# A nanobody against ribosome maturation factor RimP

The target is RimP from Chlorobium chlorochromatii: MQDRVERVTRYIDNVMANTEGTRAEGVYVVSVALKGRAGQQKLEVLVDSDKGIAVEQCAWVSRRILEKLEEDDEPLSEEIAIEVSSPGLGTPLQLPRQYYRHLGKLLHVRYRTPEGAEAEIEGYLQEAQLDGVNGGDSADSVIVLKPKVQGKRPRNAQPLENIRLPLSRIIKAVPEAEL

The starting nanobody, numbered sequentially like the target: EVQLLESGGGLVQPGGSLRLSCAASGFFFSYAKMSWVRQAPGKGPEWVSAIGQGNGGTDYADSVKGRFTISRDNSKNTLYLQMNSLRAEDTAVYYCAKVIGFGPLNYDYRGQGTLVTVSS

The predicted pose of the binder on its target:
Amino acid sequence: MQDRVERVTRYIDNVMANTEGTRAEGVYVVSVALKGRAGQQKLEVLVDSDKGIAVEQCAWVSRRILEKLEEDDEPLSEEIAIEVSSPGLGTPLQLPRQYYRHLGKLLHVRYRTPEGAEAEIEGYLQEAQLDGVNGGDSADSVIVLKPKVQGKRPRNAQPLENIRLPLSRIIKAVPEAEL
Amino acid sequence: EVQLLESGGGLVQPGGSLRLSCAASGFFFSYAKMSWVRQAPGKGPEWVSAIGQGNGGTDYADSVKGRFTISRDNSKNTLYLQMNSLRAEDTAVYYCAKVIGFGPLNYDYRGQGTLVTVSS
Repeated sequence: MQDRVERVTRYIDNVMANTEGTRAEGVYVVSVALKGRAGQQKLEVLVDSDKGIAVEQCAWVSRRILEKLEEDDEPLSEEIAIEVSSPGLGTPLQLPRQYYRHLGKLLHVRYRTPEGAEAEIEGYLQEAQLDGVNGGDSADSVIVLKPKVQGKRPRNAQPLENIRLPLSRIIKAVPEAEL
Repeated sequence: EVQLLESGGGLVQPGGSLRLSCAASGFFFSYAKMSWVRQAPGKGPEWVSAIGQGNGGTDYADSVKGRFTISRDNSKNTLYLQMNSLRAEDTAVYYCAKVIGFGPLNYDYRGQGTLVTVSS
């Protein structure tokens, strides 16, 4: 189990280090999981890109990982099926870097107030001020949301203020469809 | 199966140093965000530090900033916490955690912990 995980990690690292000048340039790994039972395991690799991600980029990455699984002295290709995909709507964001491609888009955010209470907001991502390595691992990183207007508002109501949220107070941020 | 095994705790005098280690297995360590969490006797859990996936950035609670250093060795699947200038209030059980998403205490696995006691 651990040896297989180490081998697969090296394969993924090699593939992702060699994307410059290819169709997969700018693609990064969000998460990796090995699921399933003996003889029916699936390697699930979630990937993303700052400008969005296309099925062709996922296919490029998938093909290269498969090539690595086939090349080893003890190949894993018959024991592990590969699935490379992008996170879907309704999947919580996992990395600060993922906020970049959601600029202007609707998020449902659960967060902790300074007083320690939990609150929720649906809002459009206006800004992502991400500090630190890997785009916003720092506690000083913030996002700015414009609240989504719910229903009709009275004619004389004041506009809703944008909300600045430090990433350290965000519990969960989920991209939502708006059709 | 995920395993996280902490070590390196012990009894130390104020102003002393300790280095904690966490041996990780059963998951893709280099693709996981990791953290240290501590729990003093009779208190709730307190986030100490986190490190992003790969060679990711580091972050620290204000109470330990400048004194503690988190690091990782992805080739050895090991997380470290170097603790310097220890104080009595640093006495706690220290846990290594595999982080999910955001938030200082948002993790899906933690180890059994290692006890650090700072006393004269």

Every structure and binding outcome here comes from prediction, and none has been measured.

## The CDR loops and the target's arginines

Under G57N/V99T/L105D, predicted binding to the target is better. In CDR3, L105 has no stable partner, whereas D105 forms a salt bridge with target R112. N57 in CDR2, like the glycine before it, only grazes the target loop around N134, and position 99 makes no lasting contact either way. The charge pair is the likeliest source of the gain, though the substitutions arrive together. This variant becomes the incumbent.

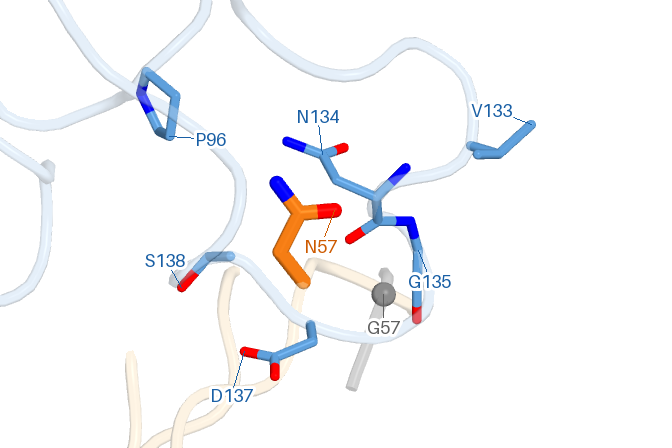
G57N beside target V133, N134, G135 and D137, with the old side chain gray, the new one orange and target residues blue. Only one of the repeated predictions is pictured each time, with dashes for its possible hydrogen bonds; some don't hold up in repeat predictions, and the text doesn't count them.

Adding F28T/N57Q/G101L should make binding far weaker. In the incumbent, F28 of CDR1 lies against a hydrophobic patch formed by target V5 and V8 on a helix and V32, A33, L34 and L43 on strands. Threonine is probably too small and polar to cover it. N57 and G101 have only glancing contacts to lose, but the variant cannot be placed reliably, so its own contacts are unknown.

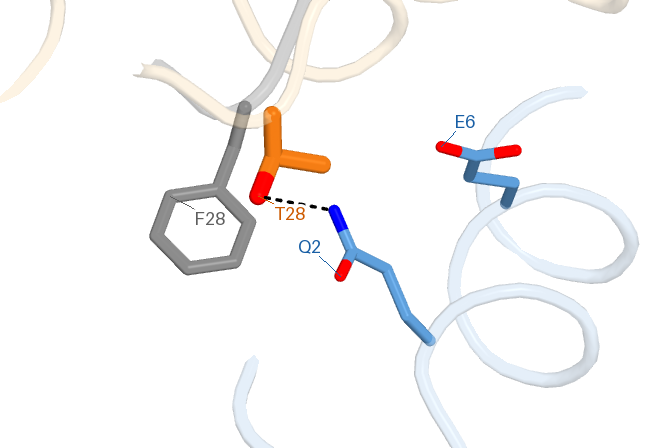
F28T near target Q2 and E6, with the old binder laid onto the new pose.

The modelled interaction benefits from A32S/K33R/G103D. G103 in CDR3 merely brushes target I170, while D103 makes a salt bridge with target R110, rests against target I171 and shares a main-chain hydrogen bond with it. Binder positions 32 and 33 have no steady contact before or after, so another acid meeting an arginine is the natural reading. All three substitutions are carried forward.

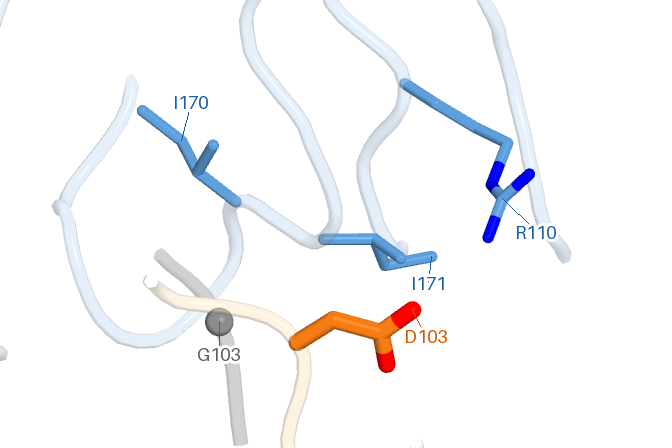
G103D with target R110, I170 and I171.

## CDR2, CDR3 and the surface around target L95

Predicted binding by the Q53R/N57G/D105L variant trails that of the incumbent. R53 keeps the glutamine's contact with target L95, reaches target N134 and hydrogen-bonds to the backbone of target V29 and V30. G57 gains a main-chain bond to target G135. However, L105 gives up the salt bridge to target R112, and in the shifted pose binder T58 loses its main-chain bond to target S138. The new bonds apparently do not repay those losses.

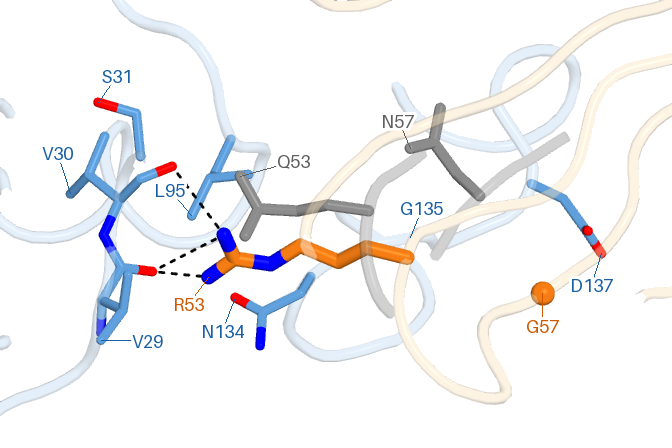
Q53R and N57G with target V29, V30, L95, N134 and G135.

Under I100P alone, computed binding is essentially unaffected. I100 in CDR3 has no settled contact, and proline only skims target Q94. Elsewhere, binder N57 picks up target V133 while binder F102 lets go of target L93, among small exchanges that seem to cancel. The incumbent keeps I100.

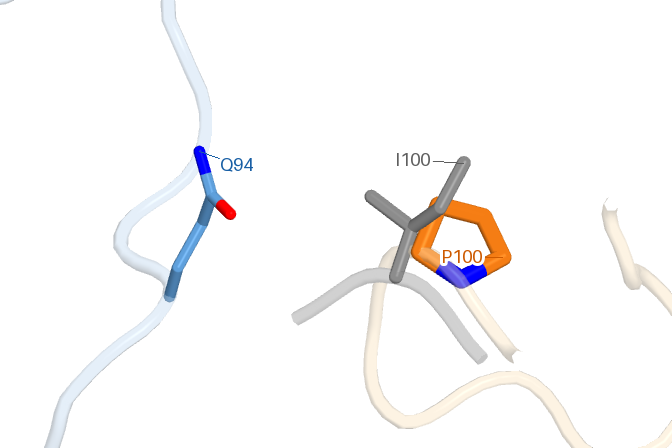
I100P beside target Q94.

Introducing Q53M/G56F/F102K should weaken binding greatly. The ring of F102 in CDR3 lies across target L93, Q94, L95, P96 and Y99. Lysine, charged and flexible, leaves that largely nonpolar surface for target S168. In CDR2, M53 holds target L95 more loosely than glutamine does, and F56 trades the glycine's main-chain bond to target G135 for packing against target N134 and D137. Losing the F102 ring is a plausible cause, but the CDR2 changes may share the blame.

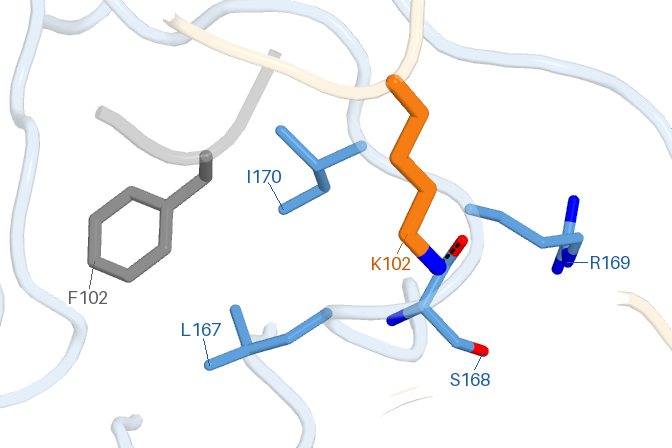
F102K near target L167, S168, R169 and I170, with the old binder superposed on the new pose.

The predicted interaction suffers with G26S/Q53V/T58Y. S26 preserves the backbone hydrogen bond to target Q2, but the shorter V53 hardly reaches target L95. T58 uses its backbone to bond with target G136 and S138, whereas Y58 simply leans on that glycine, and the pose shifts. The cost probably lies in CDR2's looser hold.

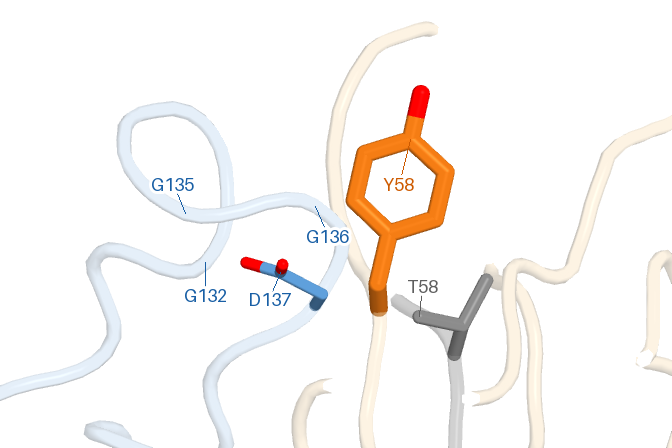
T58Y with target G132, G135, G136 and D137.

Binding by the G56N/P104E/D105Y variant is expected to fall far behind the incumbent's. Y105 loses the salt bridge to target R112, although E104 takes it over from a position that previously had no stable contact. N56 drops the bond to target G135, and binder Q53 and T58 lose contacts too. An acid on that arginine is evidently not enough. Glycine and proline both have unusual backbone preferences, so replacing them may disturb the loops.

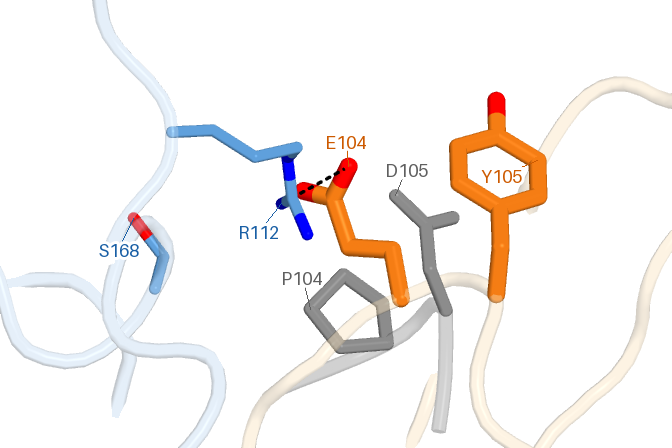
P104E and D105Y with target R112 and S168, the old binder overlaid on the new pose.

## The CDR1 patch and the flanking loop positions

Under F28Y/G56Y/D105Q, predicted binding is much worse, and no dependable pose emerges. From the old contacts alone there are several suspects: Y28 would bring a hydroxyl to the hydrophobic patch, Y56 replaces the glycine bonded to target G135, and Q105 lacks the charge that pairs with target R112.

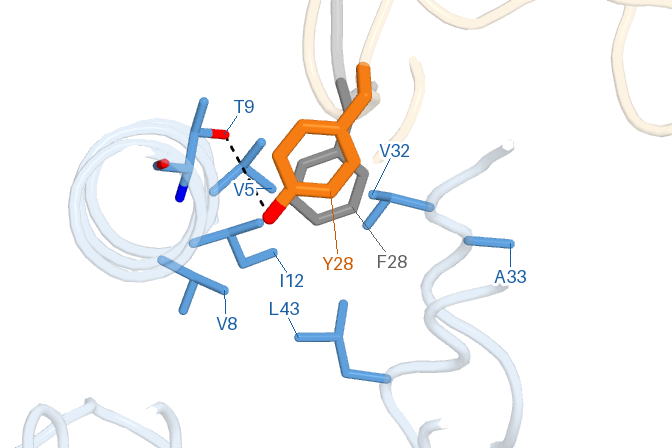
F28Y with target V5, V8, V32, A33 and L43.

Adding N57G/D105L/N106Y should loosen binding. Position 57 stays at the fringe of the target loop, and position 106 has no steady partner as either residue. L105 again forfeits the salt bridge to target R112, and binder T58 loses its main-chain bond to target S138. New contacts from binder R33 to target Q94 and D137 do not appear to compensate.

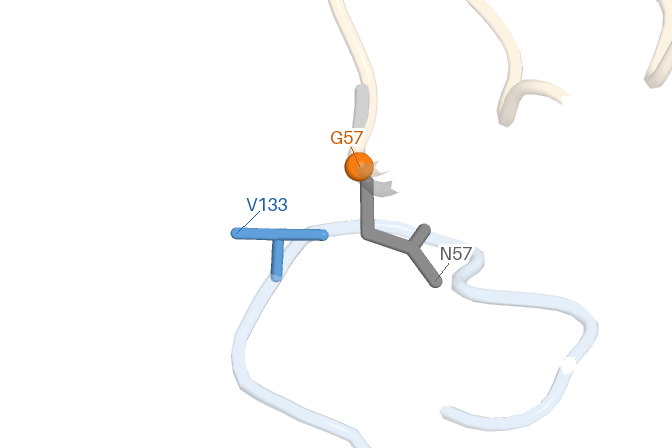
N57G near target V133, with the old binder laid onto the new pose.

The computed interaction with the N57H/D59Q/I100Y variant suffers. Locally the changes look attractive: H57 turns glancing contacts into hydrogen bonds with target D131 and S141, Q59 removes a negative charge near target D137, and Y100 reaches target Q94. Yet the pose shifts, binder F102 loses target L93 and Q94, and binder T58 loses its main-chain bond to target S138. The established contacts may be worth more than their replacements.

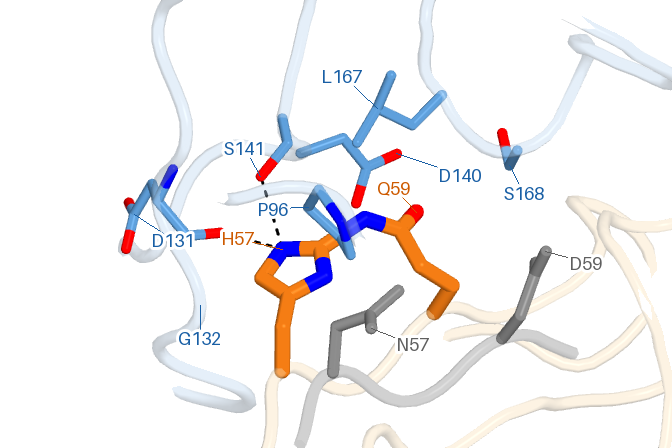
N57H and D59Q with target D131, G132, D140, S141 and S168.

Modelled binding by the F27T/G56Q/P104D variant trails the incumbent's by a wide margin. Position 27 remains peripheral near target V5, and D104, like the proline, finds no lasting partner. Q56 exchanges the main-chain bond to target G135 for contact with target P96 and a bond to the backbone of target G136. The nanobody sits in a different pose, and these local changes explain little of so large a drop.

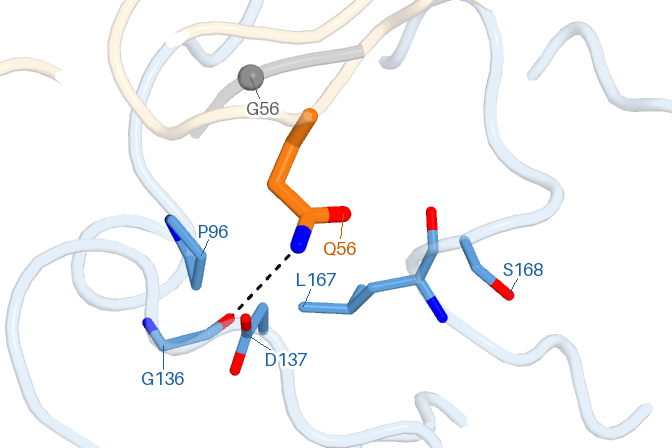
G56Q with target P96, G136 and D137, the old binder superposed on the new pose.

Under S32A/D105L/N106G, binding is predicted to be worse. Binder positions 32 and 106 have no stable contact in either form, so the clearest direct loss is again the salt bridge to target R112. Binder T58 and D59 also lose contacts with target S138, which may contribute.

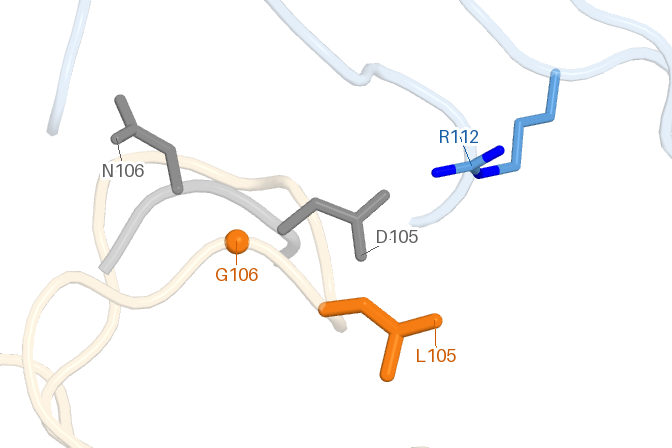
D105L and N106G with target R112.

## CDR2 along the target's G135 loop

Adding T58H alone should make binding tighter. Histidine retains the main-chain bonds that threonine makes with target G136 and S138. It also lies against target G135, G136 and D137 and hydrogen-bonds to the backbone of that G135. A glycine-rich loop leaves its peptide groups exposed, which plausibly suits a flat, polar ring. The gain belongs to this one substitution, and H58 joins the incumbent.

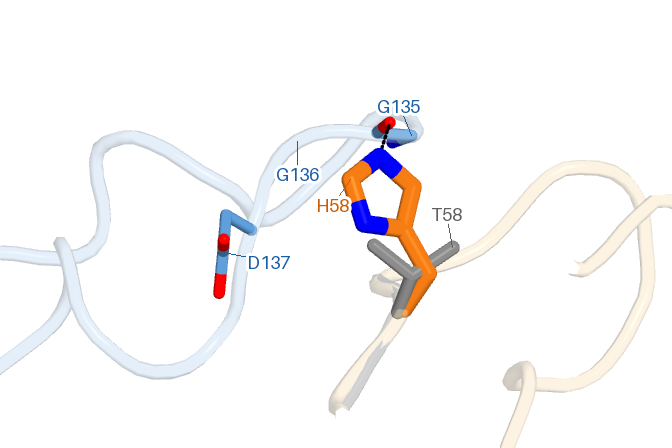
T58H with target G135, G136 and D137.

The modelled interaction suffers with D59H. The aspartate only brushes target S138 and S168, and histidine settles more closely on the former. But the pose shifts, binder Q53 leaves target L95, and binder N55 and H58 lose main-chain bonds to target G135 and G136, respectively. The local gain seems to come at its neighbours' expense.

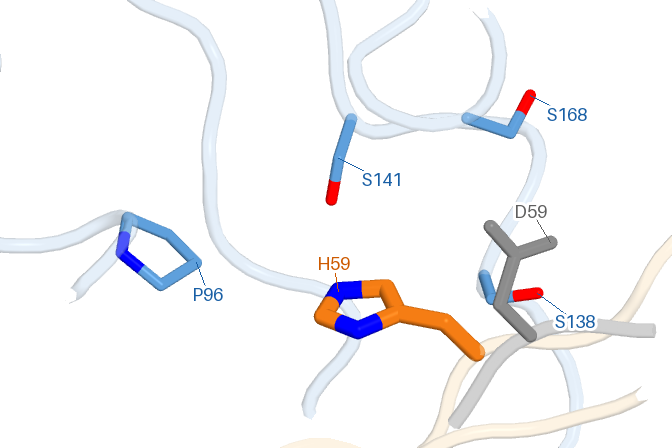
D59H with target P96, S138, S141 and S168.

Predicted binding by the F28L/N57G/H58T variant falls far short of the incumbent's. L28 touches target V5, T9 and V32 but no longer reaches target V8, A33, L34 or L43. In CDR2, G57 bonds to target D137, and T58 loses the histidine's packing and moves its main-chain bonds to target D137 and A139. As the pose shifts, binder F102 also loses target Q94 and L95. With every CDR affected, no single substitution can be blamed.

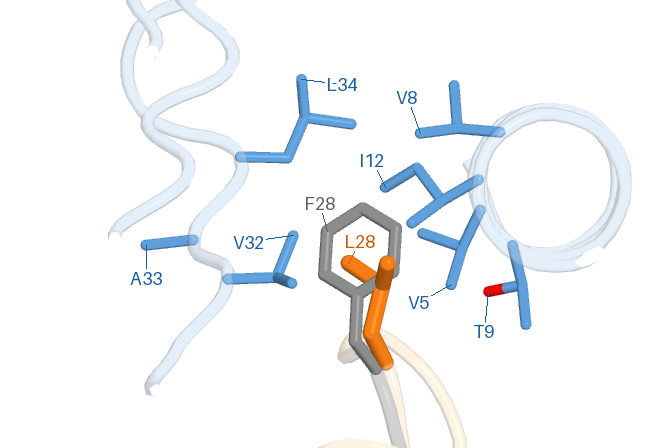
F28L with target V5, V8, T9, V32, A33 and L34.

Under N57Y/H58R/Y107F, computed binding is slightly worse. R58 keeps the hydrogen bonds to target G135, G136 and S138 but lacks the ring's packing. Y57 rests on target P96, V133 and S138, which asparagine only grazes, perhaps offsetting part of that loss. Position 107 makes no steady contact either way.

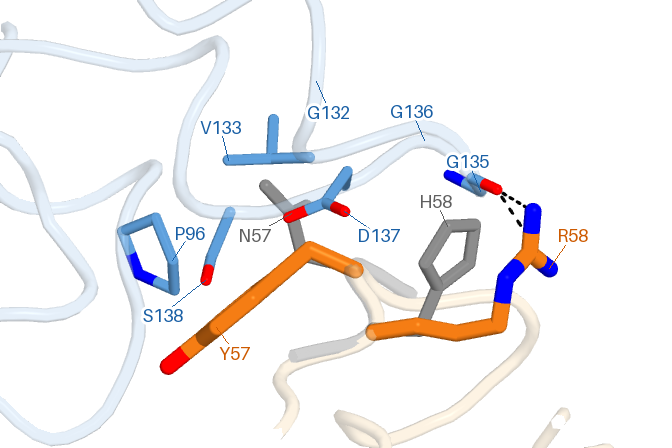
N57Y and H58R with target P96, V133, G135, G136 and S138.

Introducing S32A/H58T/Y107F should make binding far weaker. Of these positions only 58 steadily engages the target, and threonine still bonds to target G136 and S138 but loses the histidine's packing. The pose shifts, taking binder Q53 off target L95 and binder F102 off target Q94. The other two substitutions may act indirectly, though their contacts do not show how.

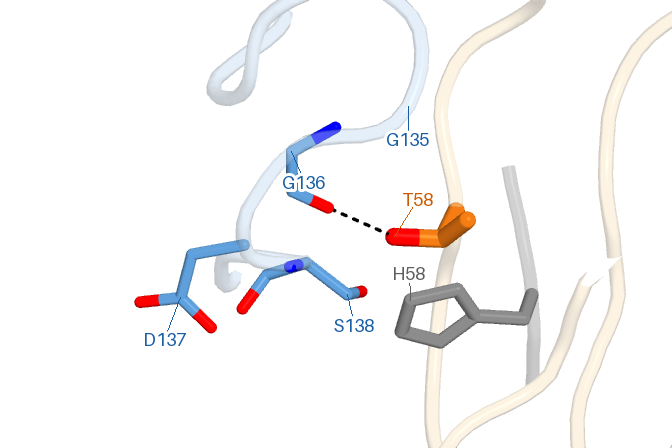
H58T with target G135, G136, D137 and S138.

## The CDR1 aromatics

The predicted interaction suffers badly with F28V/Y31W/D59H. In the incumbent, Y31 lies against target I12, V29 and V32 and hydrogen-bonds to target D13. Tryptophan is bulkier and lacks that hydroxyl, V28 is much smaller than the ring it replaces, and D59H is already unfavorable alone. The variant has no trustworthy pose, so these explanations remain inferences.

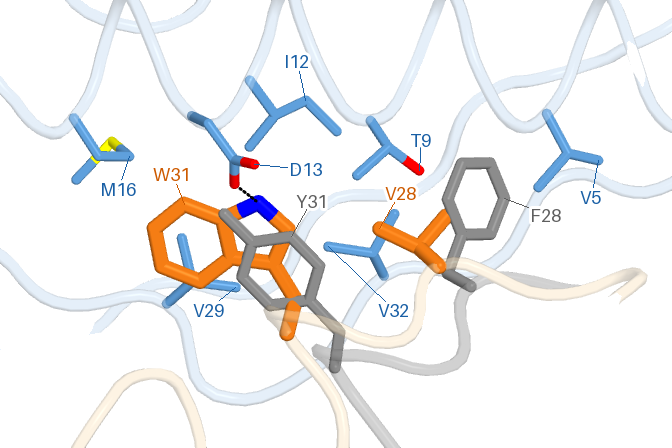
Y31W and F28V with target V5, I12, D13, V29 and V32.

## The whole interface

The best design carries A32S/K33R/G57N/T58H/V99T/G103D/L105D and is predicted to bind far better than the start, with a confidently modelled interface.

Its sequence is: EVQLLESGGGLVQPGGSLRLSCAASGFFFSYSRMSWVRQAPGKGPEWVSAIGQGNGNHDYADSVKGRFTISRDNSKNTLYLQMNSLRAEDTAVYYCAKTIGFDPDNYDYRGQGTLVTVSS

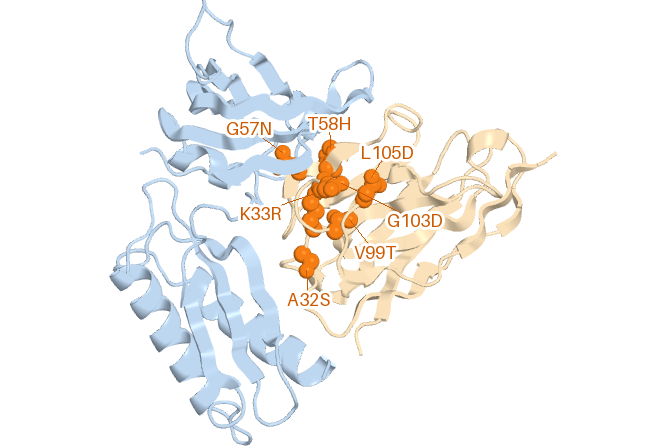
The final complex, with the target pale blue, the binder pale orange and side chains that differ from the start as orange spheres.

The predictions favor aromatic rings on RimP's nonpolar surfaces: binder F28 on the patch around target V8 and V32, Y31 beside it with a hydrogen bond to target D13, and F102 across target L93 to P96. In CDR2 they favor Q53 against target L95, and main-chain bonds to the target's G135 loop reinforced by H58, the only gain traced to a single substitution.

They also favor aspartates at binder positions 103 and 105, with D103 paired to the backbone of target I171. The salt bridges to target R110 and R112 appear when these acids are introduced but are not among the final model's steady contacts, so their role is less certain.

The predictions argue against replacing binder F28, G56, F102 or D105, since every variant that does so loses ground, though always alongside other substitutions. They also disfavor histidine at binder position 59 and, more generally, new local contacts that pull CDR2 or F102 from their established partners.